# Side-chain swaps in a nanobody against a PIN domain protein

The target is a PIN domain protein from the Bacteroidota/Chlorobiota group: MIVVDTNVICNLYFPSNQTEAVEKVYKKMPLWAVPFLWRSEFRNAATLYFRRGILTLDAVKDATARAEEFLWGYEEMIESDEVFELVKKSTCSASDCEFVALAMRLSTKLITYDKKLSGSFLRWRYIRISS

The starting binder is a 122-residue nanobody: QVQLVESGGGVVQAGGSLRLSCAASGSTYYIFEMAWYRQAPGNVRRLVAAITGPFSTTNYEDSVRGRFTISRDNAENTVSLQMNSLKPEDTAIYYCNVLAVSRDDNDYVTSWGQGTQVTVSS

Predicted starting complex, target first:
């Protein structure tokens, strides 16, 4: 089981030049966990695909329902104390800290895709928190 | 651009079957979604079936659900529509459609086939 950020989920369910790379991650590690925050972030991304004319409203609704079904039972509530302990020890946003907190709780890696980081297709990330 | 080659249309009696096929070419594109649309005389073009994304998730118009089956071969970038228990109401021009993204610059392309006629006689 791995923790993924919302961009990884979006690149799986919406068309992008990263969809093939995320498919390979899924085939190797098919069990994903996320904070409930992913729902709000995913809906924001879906809205952009609709408003830019890339996908119809029905298509984004279907993708959202499929993603929610896929992650059903693997969504976790993150407590404020968990977030602020990581905020205290890092430069991460509160939202990023939710994903980090879940990865720490599950003793696993956080997988994130960031196009700015040296042009890698998909990078395995474990956000190290300094003590 | 993605180029599409459709085949498999024709004339069939009610209750019969046809299989449509569409091959997509364009090596610099990832084909995210492949779909069939149809347009009956005097009507707008409407979605019949789609197969989407890495899980090959299918979506069907209600009137064809259980009678039509969409499938794709991702290695060959080919989509097929198996049409069973055909009715006169299924008579239309059937169009292959793809939603693709450029692997190089994340640019989106929607492409259409030329259309293939399906005629179901009573």
């Amino acid at each position: 089981m791995i923790v993924v950020d919302t961009n990884v989920i979006c690149n799986l369910y919406f068309p992008s030049n990263q969809t093939e790379a995320v498919e390979k991650v899924y085939k190797k590690m098919p069990l994903w966990a996320v904070p409930f925050l992913w729902r709000s972030e995913f809906r924001n991304a879906a809205t952009l695909y609709f408003r830019r004319g890339i996908l119809t409203l029905d298509a984004v609704k279907d993708a959202t329902a499929r993603a929610e079904e896929f992650l059903w039972g693997y969504e976790e509530m993150i407590e404020s104390d968990e977030v602020f302990e990581l905020v205290k020890k890092s430069t991460c946003s509160a939202s990023d800290c939710e994903f980090v907190a879940l990865a720490m709780r599950l003793s696993t890696k956080l997988i994130t895709y960031d196009k700015k980081l040296s042009g890698s297709f998909l990078r395995w990330r474990y956000i190290r928190i300094s003590s | 651009q993605v180029q599409l080659v459709e085949s498999g249309g024709g004339v069939v009696q009610a209750g019969g079957s046809l299989r449509l096929s569409c091959a997509a070419s364009g090596s610099t594109y990832y084909i995210f979604e492949m779909a069939w649309y149809r347009q009956a005389p005097g009507n707008v073009r409407r979605l019949v079936a789609a197969i989407t994304g890495p899980f090959s998730t299918t979506n069907y118009e209600d009137s064809v659900r259980g009678r039509f089956t969409i499938s794709r071969d991702n290695a060959e970038n080919t989509v097929s529509l198996q049409m069973n228990s055909l009715k006169p109401e299924d008579t239309a021009i059937y169009y292959c459609n793809v939603l693709a993204v450029s692997r190089d610059d994340n640019d989106y392309v929607t492409s259409w086939g030329q259309g293939t006629q399906v005629t179901v006689s009573s």

The site centers on the target's F14–N17 loop and the helical residues flanking it: L12, Y13, T19, E20, E23 and Y26. Farther along the chain, Y49, the I54–L55 loop and a helix bearing D62, A63 and R66 complete the surface. Numbering is sequential along each chain, not by an antibody scheme.

The structures, and every verdict on whether binding rises, falls or holds, come from computation rather than measurement. Each mutant carries one swap and is compared with the current lead, the best design so far.

## Y30→W

Y30→W in CDR1 is predicted to be severely damaging. The tyrosine lies against the target's T19 and E20 and hydrogen-bonds to E23. With tryptophan, the nanobody cannot be placed reliably, so there are no new contacts to read. The larger indole may simply not fit beside this helix. Y30 stays.

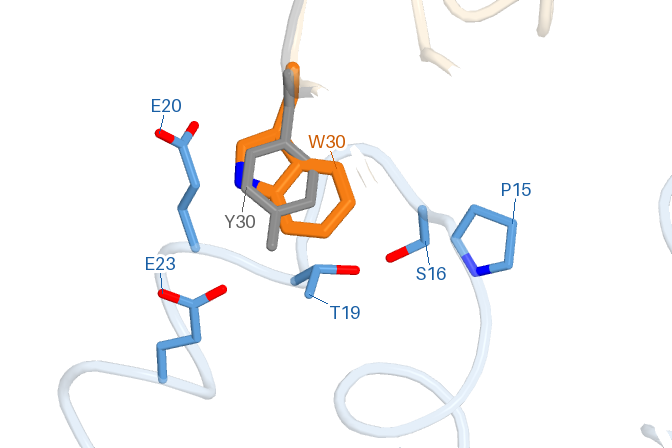
Y30→W overlaid on the earlier pose near target P15, S16, T19, E20 and E23, with the old side chain gray, the new one orange and target residues blue. Throughout, dashed lines are the polar contacts of just the one model drawn; some don't hold up in repeat predictions, and the text doesn't count them.

## S102→T

S102→T in CDR3 is expected to enhance affinity, and this mutant becomes the current lead. Serine and threonine both only graze the target's N17, so the contacts do not explain the gain. A β-branched residue might steady the loop, but that is conjecture.

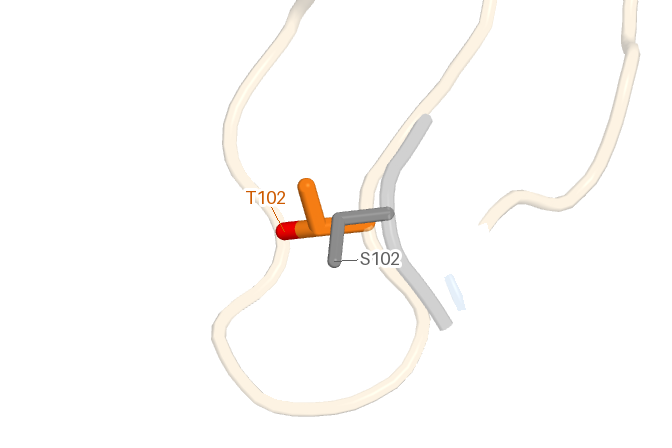
S102→T, with no target residue close enough to be drawn.

## F32→W

F32→W in CDR1 is predicted to be strongly advantageous. In the current lead, phenylalanine rests against the target's Y13, F14 and P15; tryptophan keeps these and also reaches T19. Aromatic rings and proline make good partners for a broad, flat side chain, and the indole probably covers this patch more completely. W32 is carried forward.

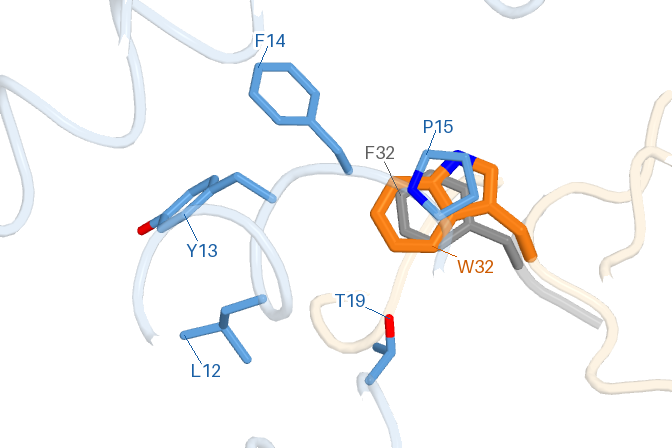
F32→W among target L12, Y13, F14, P15 and T19.

## Y108→R

Y108→R in CDR3 is expected to reduce affinity and is dropped. The tyrosine sits against the target's P15, Y49 and I54, hydrogen-bonding to Y49 and the P15 backbone. Arginine retains only the contact with I54. A flexible, charged chain seems a poor substitute for a ring that offers both nonpolar surface and a well-placed hydroxyl.

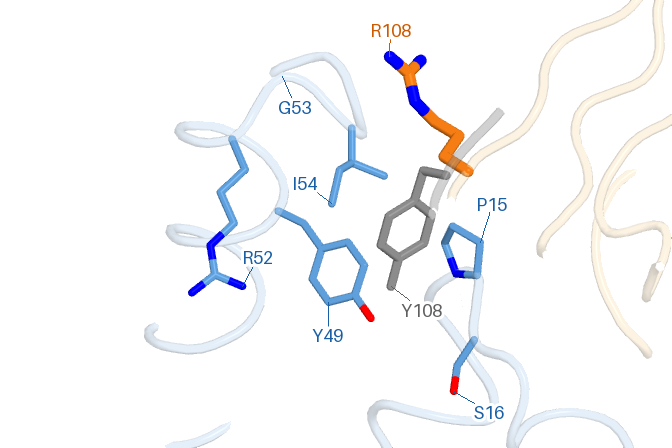
Y108→R near target P15, S16, Y49, R52, G53 and I54.

## F55→L

The CDR2 swap F55→L is predicted to be tolerated. Leucine meets the same target residues as phenylalanine: L12, Y13 and Y26. This suggests that hydrophobic bulk matters more here than aromaticity. With nothing gained, the current lead keeps F55.

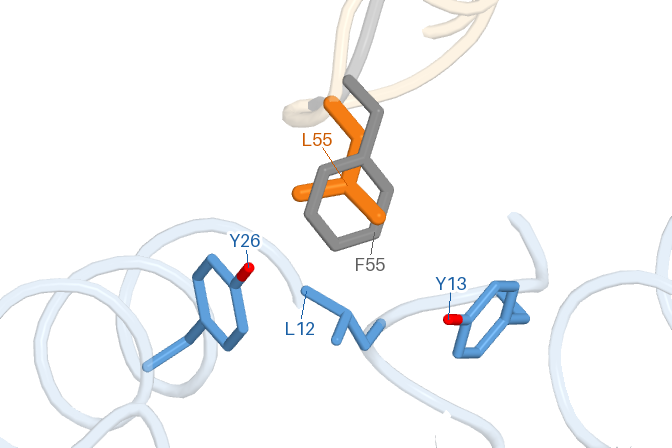
F55→L against target L12, Y13 and Y26.

## D104→L

D104→L in CDR3 is expected to leave affinity about where it is. Either side chain makes only glancing contact with the target's N17, which is presumably why trading a charge for a hydrophobe matters so little. D104 remains.

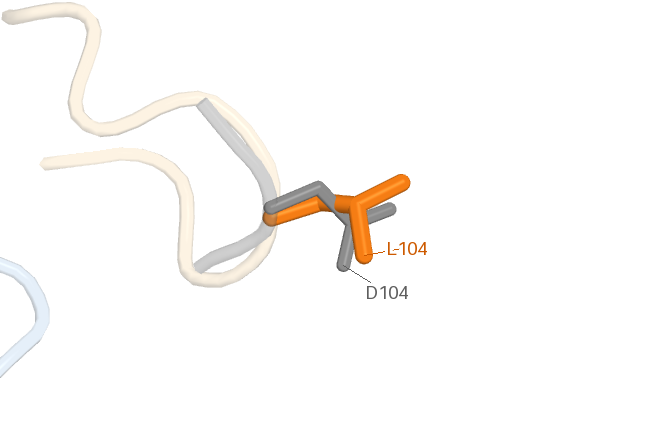
D104→L, with no target residue near enough to show.

## T57→S

In CDR2, T57→S is predicted to be tolerated. Threonine leans on the target's R66, and serine holds that contact while adding a hydrogen bond to it. Elsewhere, the binder's Y30 regains a hydrogen bond to target E23, and its W32 picks up target L12. These additions bring no clear benefit, perhaps because exposed polar groups are already well served by water. T57 stays.

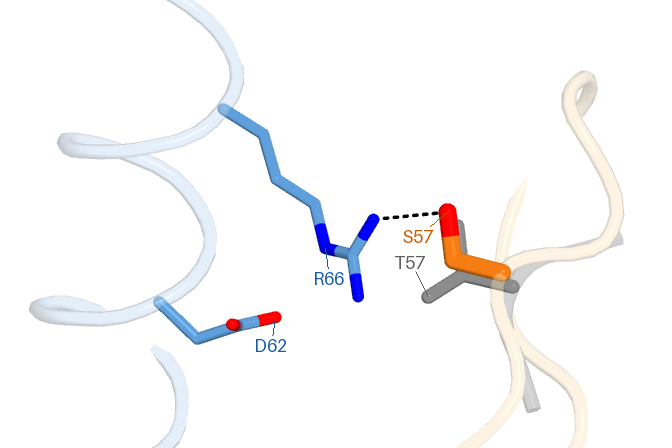
T57→S beside target D62 and R66.

## T102→I

For T102→I, affinity is expected to be essentially unchanged, so T102 is retained. Isoleucine, like threonine, just brushes the target's N17. The hydroxyl therefore looks dispensable, and since both residues are β-branched, the result is compatible with an effect on loop shape without establishing one.

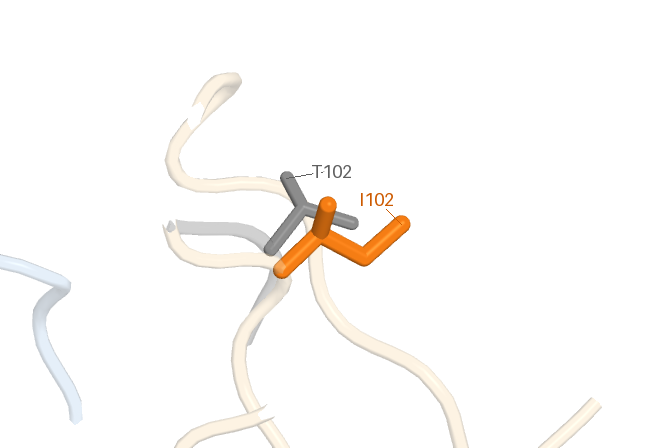
T102→I, with no target residue within drawing range.

## Y108→E

Y108→E is predicted to be severely damaging and is discarded. No dependable bound arrangement emerges, so we cannot say what replaces the tyrosine's contacts with target P15, Y49 and I54. With both charges now faring poorly, the likelier explanation is loss of the ring and its hydroxyl from a fairly nonpolar niche.

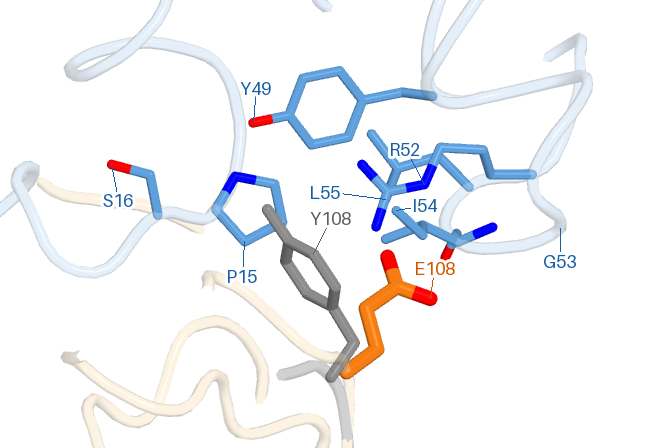
Y108→E overlaid on the earlier pose, near target P15, S16, Y49, R52, G53, I54 and L55.

## P54→S

P54→S in CDR2 is expected to reduce affinity sharply. The proline nestles against the target's L12, T19 and E23. Serine hydrogen-bonds to E23 but gives up L12 and T19, while the binder's W32 loses target Y13. The new bond evidently cannot replace a compact nonpolar ring, which may also hold the loop in shape. P54 is kept.

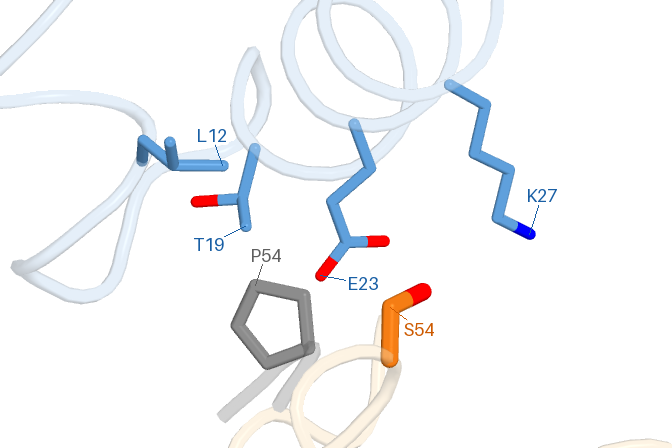
P54→S near target L12, T19, E23 and K27.

## T57→G

T57→G is predicted to be damaging and is set aside. Glycine loses threonine's contact with the target's R66 and finds no lasting partner. Since serine is tolerated, the position seems to need at least a small side chain against the arginine, although extra backbone flexibility could also contribute.

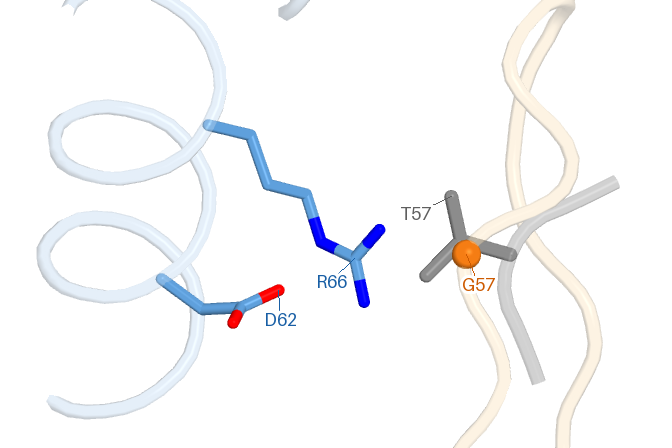
T57→G beside target D62 and R66.

## P54→L

A large loss of affinity is expected from P54→L. Leucine touches the target's E23 and Y26 but, like serine, abandons L12 and T19. The binder's R103 loses its backbone hydrogen bond to target N17, though Y30 gains a bond to target E23. Hydrophobicity alone is apparently not enough; proline's shape or rigidity seems to be what counts, and it stays.

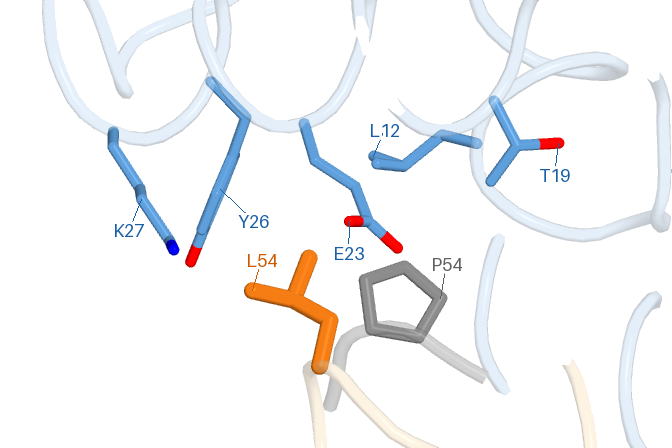
P54→L near target L12, T19, E23, Y26 and K27.

## W32→Y

W32→Y is predicted to be highly damaging. Tyrosine keeps the target's F14 and P15 and hydrogen-bonds to the Y13 backbone, but no longer lies against Y13 or T19. Both single-ring residues thus fall well short of tryptophan, which points to the breadth of the indole as its advantage. The current lead retains W32.

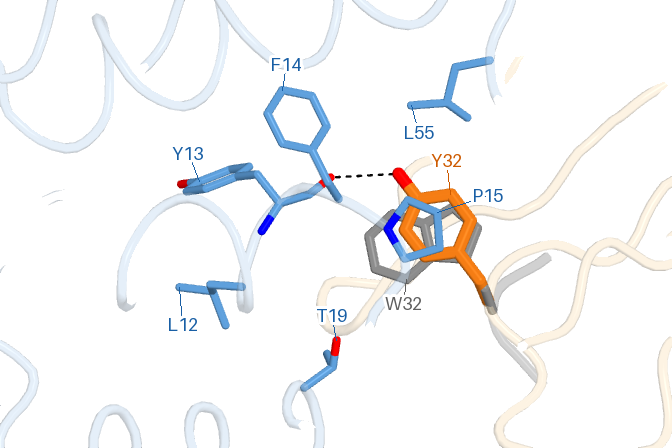
W32→Y among target L12, Y13, F14, P15, T19 and L55.

## L99→N

L99→N in CDR3 is expected to reduce affinity and is not adopted. The leucine only skims the target's I54 and L55, and asparagine makes no persistent contact. More tellingly, the binder's Y108 loses both its packing and its hydrogen bond with target Y49. L99 may act as a hydrophobic support that holds the tyrosine in position.

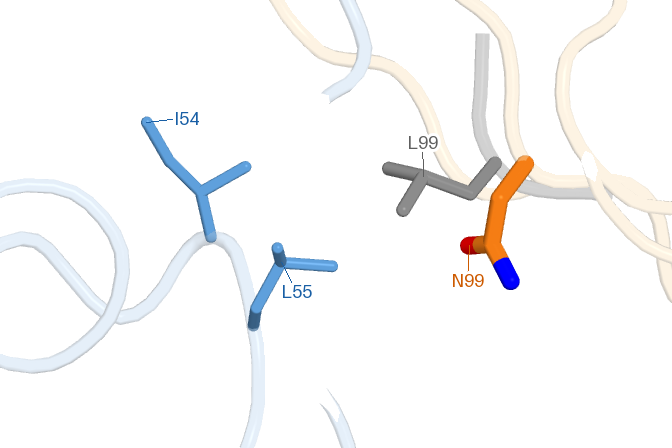
L99→N near target I54 and L55.

## T57→W

T57→W is predicted to be advantageous, and the mutant takes over as the current lead. Where threonine reaches only the target's R66, tryptophan also spans Y13 and A63. An indole is well suited to lying along an arginine while covering nonpolar neighbors. Taken with serine and glycine, this suggests that the position rewards covered surface more than hydrogen bonding.

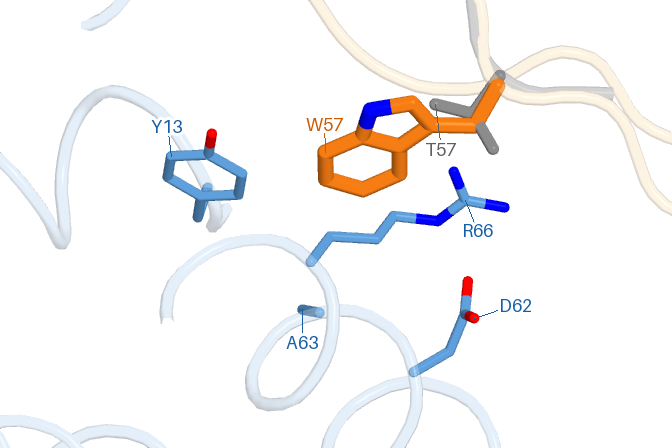
T57→W with target Y13, D62, A63 and R66.

## Y30→I

Y30→I is predicted to be tolerated. Here the tyrosine contacts the target's T19 and E20, whereas isoleucine contacts N17 and E20. Neither ring nor hydroxyl seems essential, which fits the idea that tryptophan's trouble at this position is its size. Y30 remains in place.

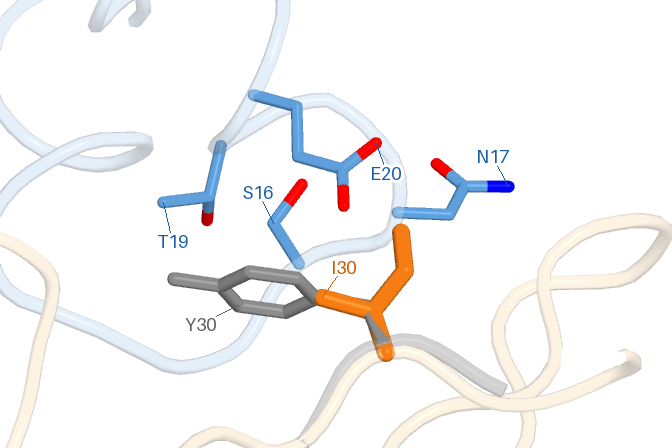
Y30→I near target S16, N17, T19 and E20.

## F55→L alongside W57

With W57 present, F55→L is again expected to make little difference to affinity. Leucine keeps the target's L12 and Y26 but loses Y13. Meanwhile, the binder's T58 backbone hydrogen-bonds to target R66, and its N59 to target D62 and R66. These changes may offset one another, and F55 stays.

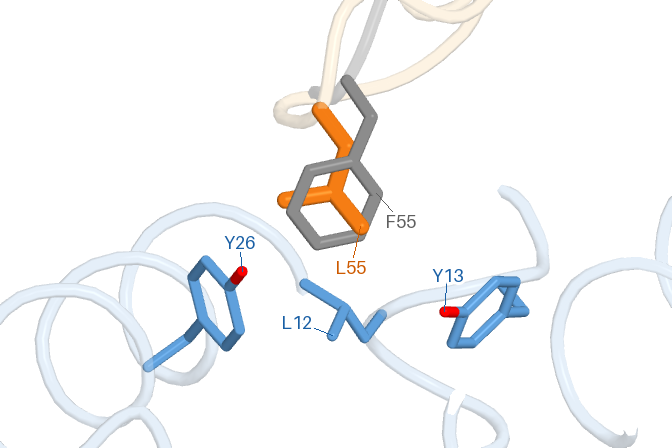
F55→L in the W57 background, against target L12, Y13 and Y26.

## The final design

The best design combines S102→T, F32→W and T57→W. Its interface is modelled with confidence, and it is predicted to bind far better than the starting nanobody.

Its sequence is: QVQLVESGGGVVQAGGSLRLSCAASGSTYYIWEMAWYRQAPGNVRRLVAAITGPFSWTNYEDSVRGRFTISRDNAENTVSLQMNSLKPEDTAIYYCNVLAVTRDDNDYVTSWGQGTQVTVSS

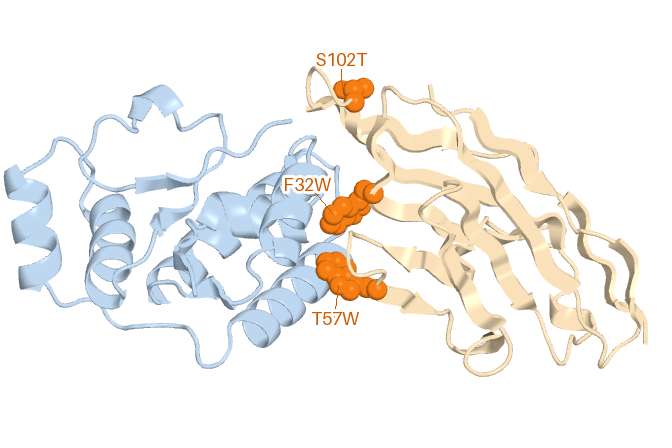
The whole final complex, with the target pale blue, the binder pale orange and the side chains that differ from the start as orange spheres.

## What this target wants from a binder

The predictions favor broad nonpolar coverage around the target's Y13. On the binder, that means tryptophan at 32, spread over target L12 through P15 and T19, and tryptophan at 57, bridging target Y13, A63 and R66. Binder position 54 favors proline, while 55 accepts phenylalanine or leucine and 30 accepts tyrosine or isoleucine.

In CDR3, the favored arrangement is Y108 against the target's P15, Y49 and I54, with L99 as its likely support. Threonine or isoleucine suits binder position 102, and 104 appears permissive. The binder's V101, R103 and N106 engage the target's S16–N17 stretch, and R103 forms a salt bridge with target E20, but none of these is varied, so their importance is untested.

The predictions argue against tryptophan at binder position 30, a smaller ring at 32, serine or leucine at 54, glycine at 57, asparagine at 99 and either charge at 108. Above all, they discourage giving up close nonpolar packing to gain a hydrogen bond.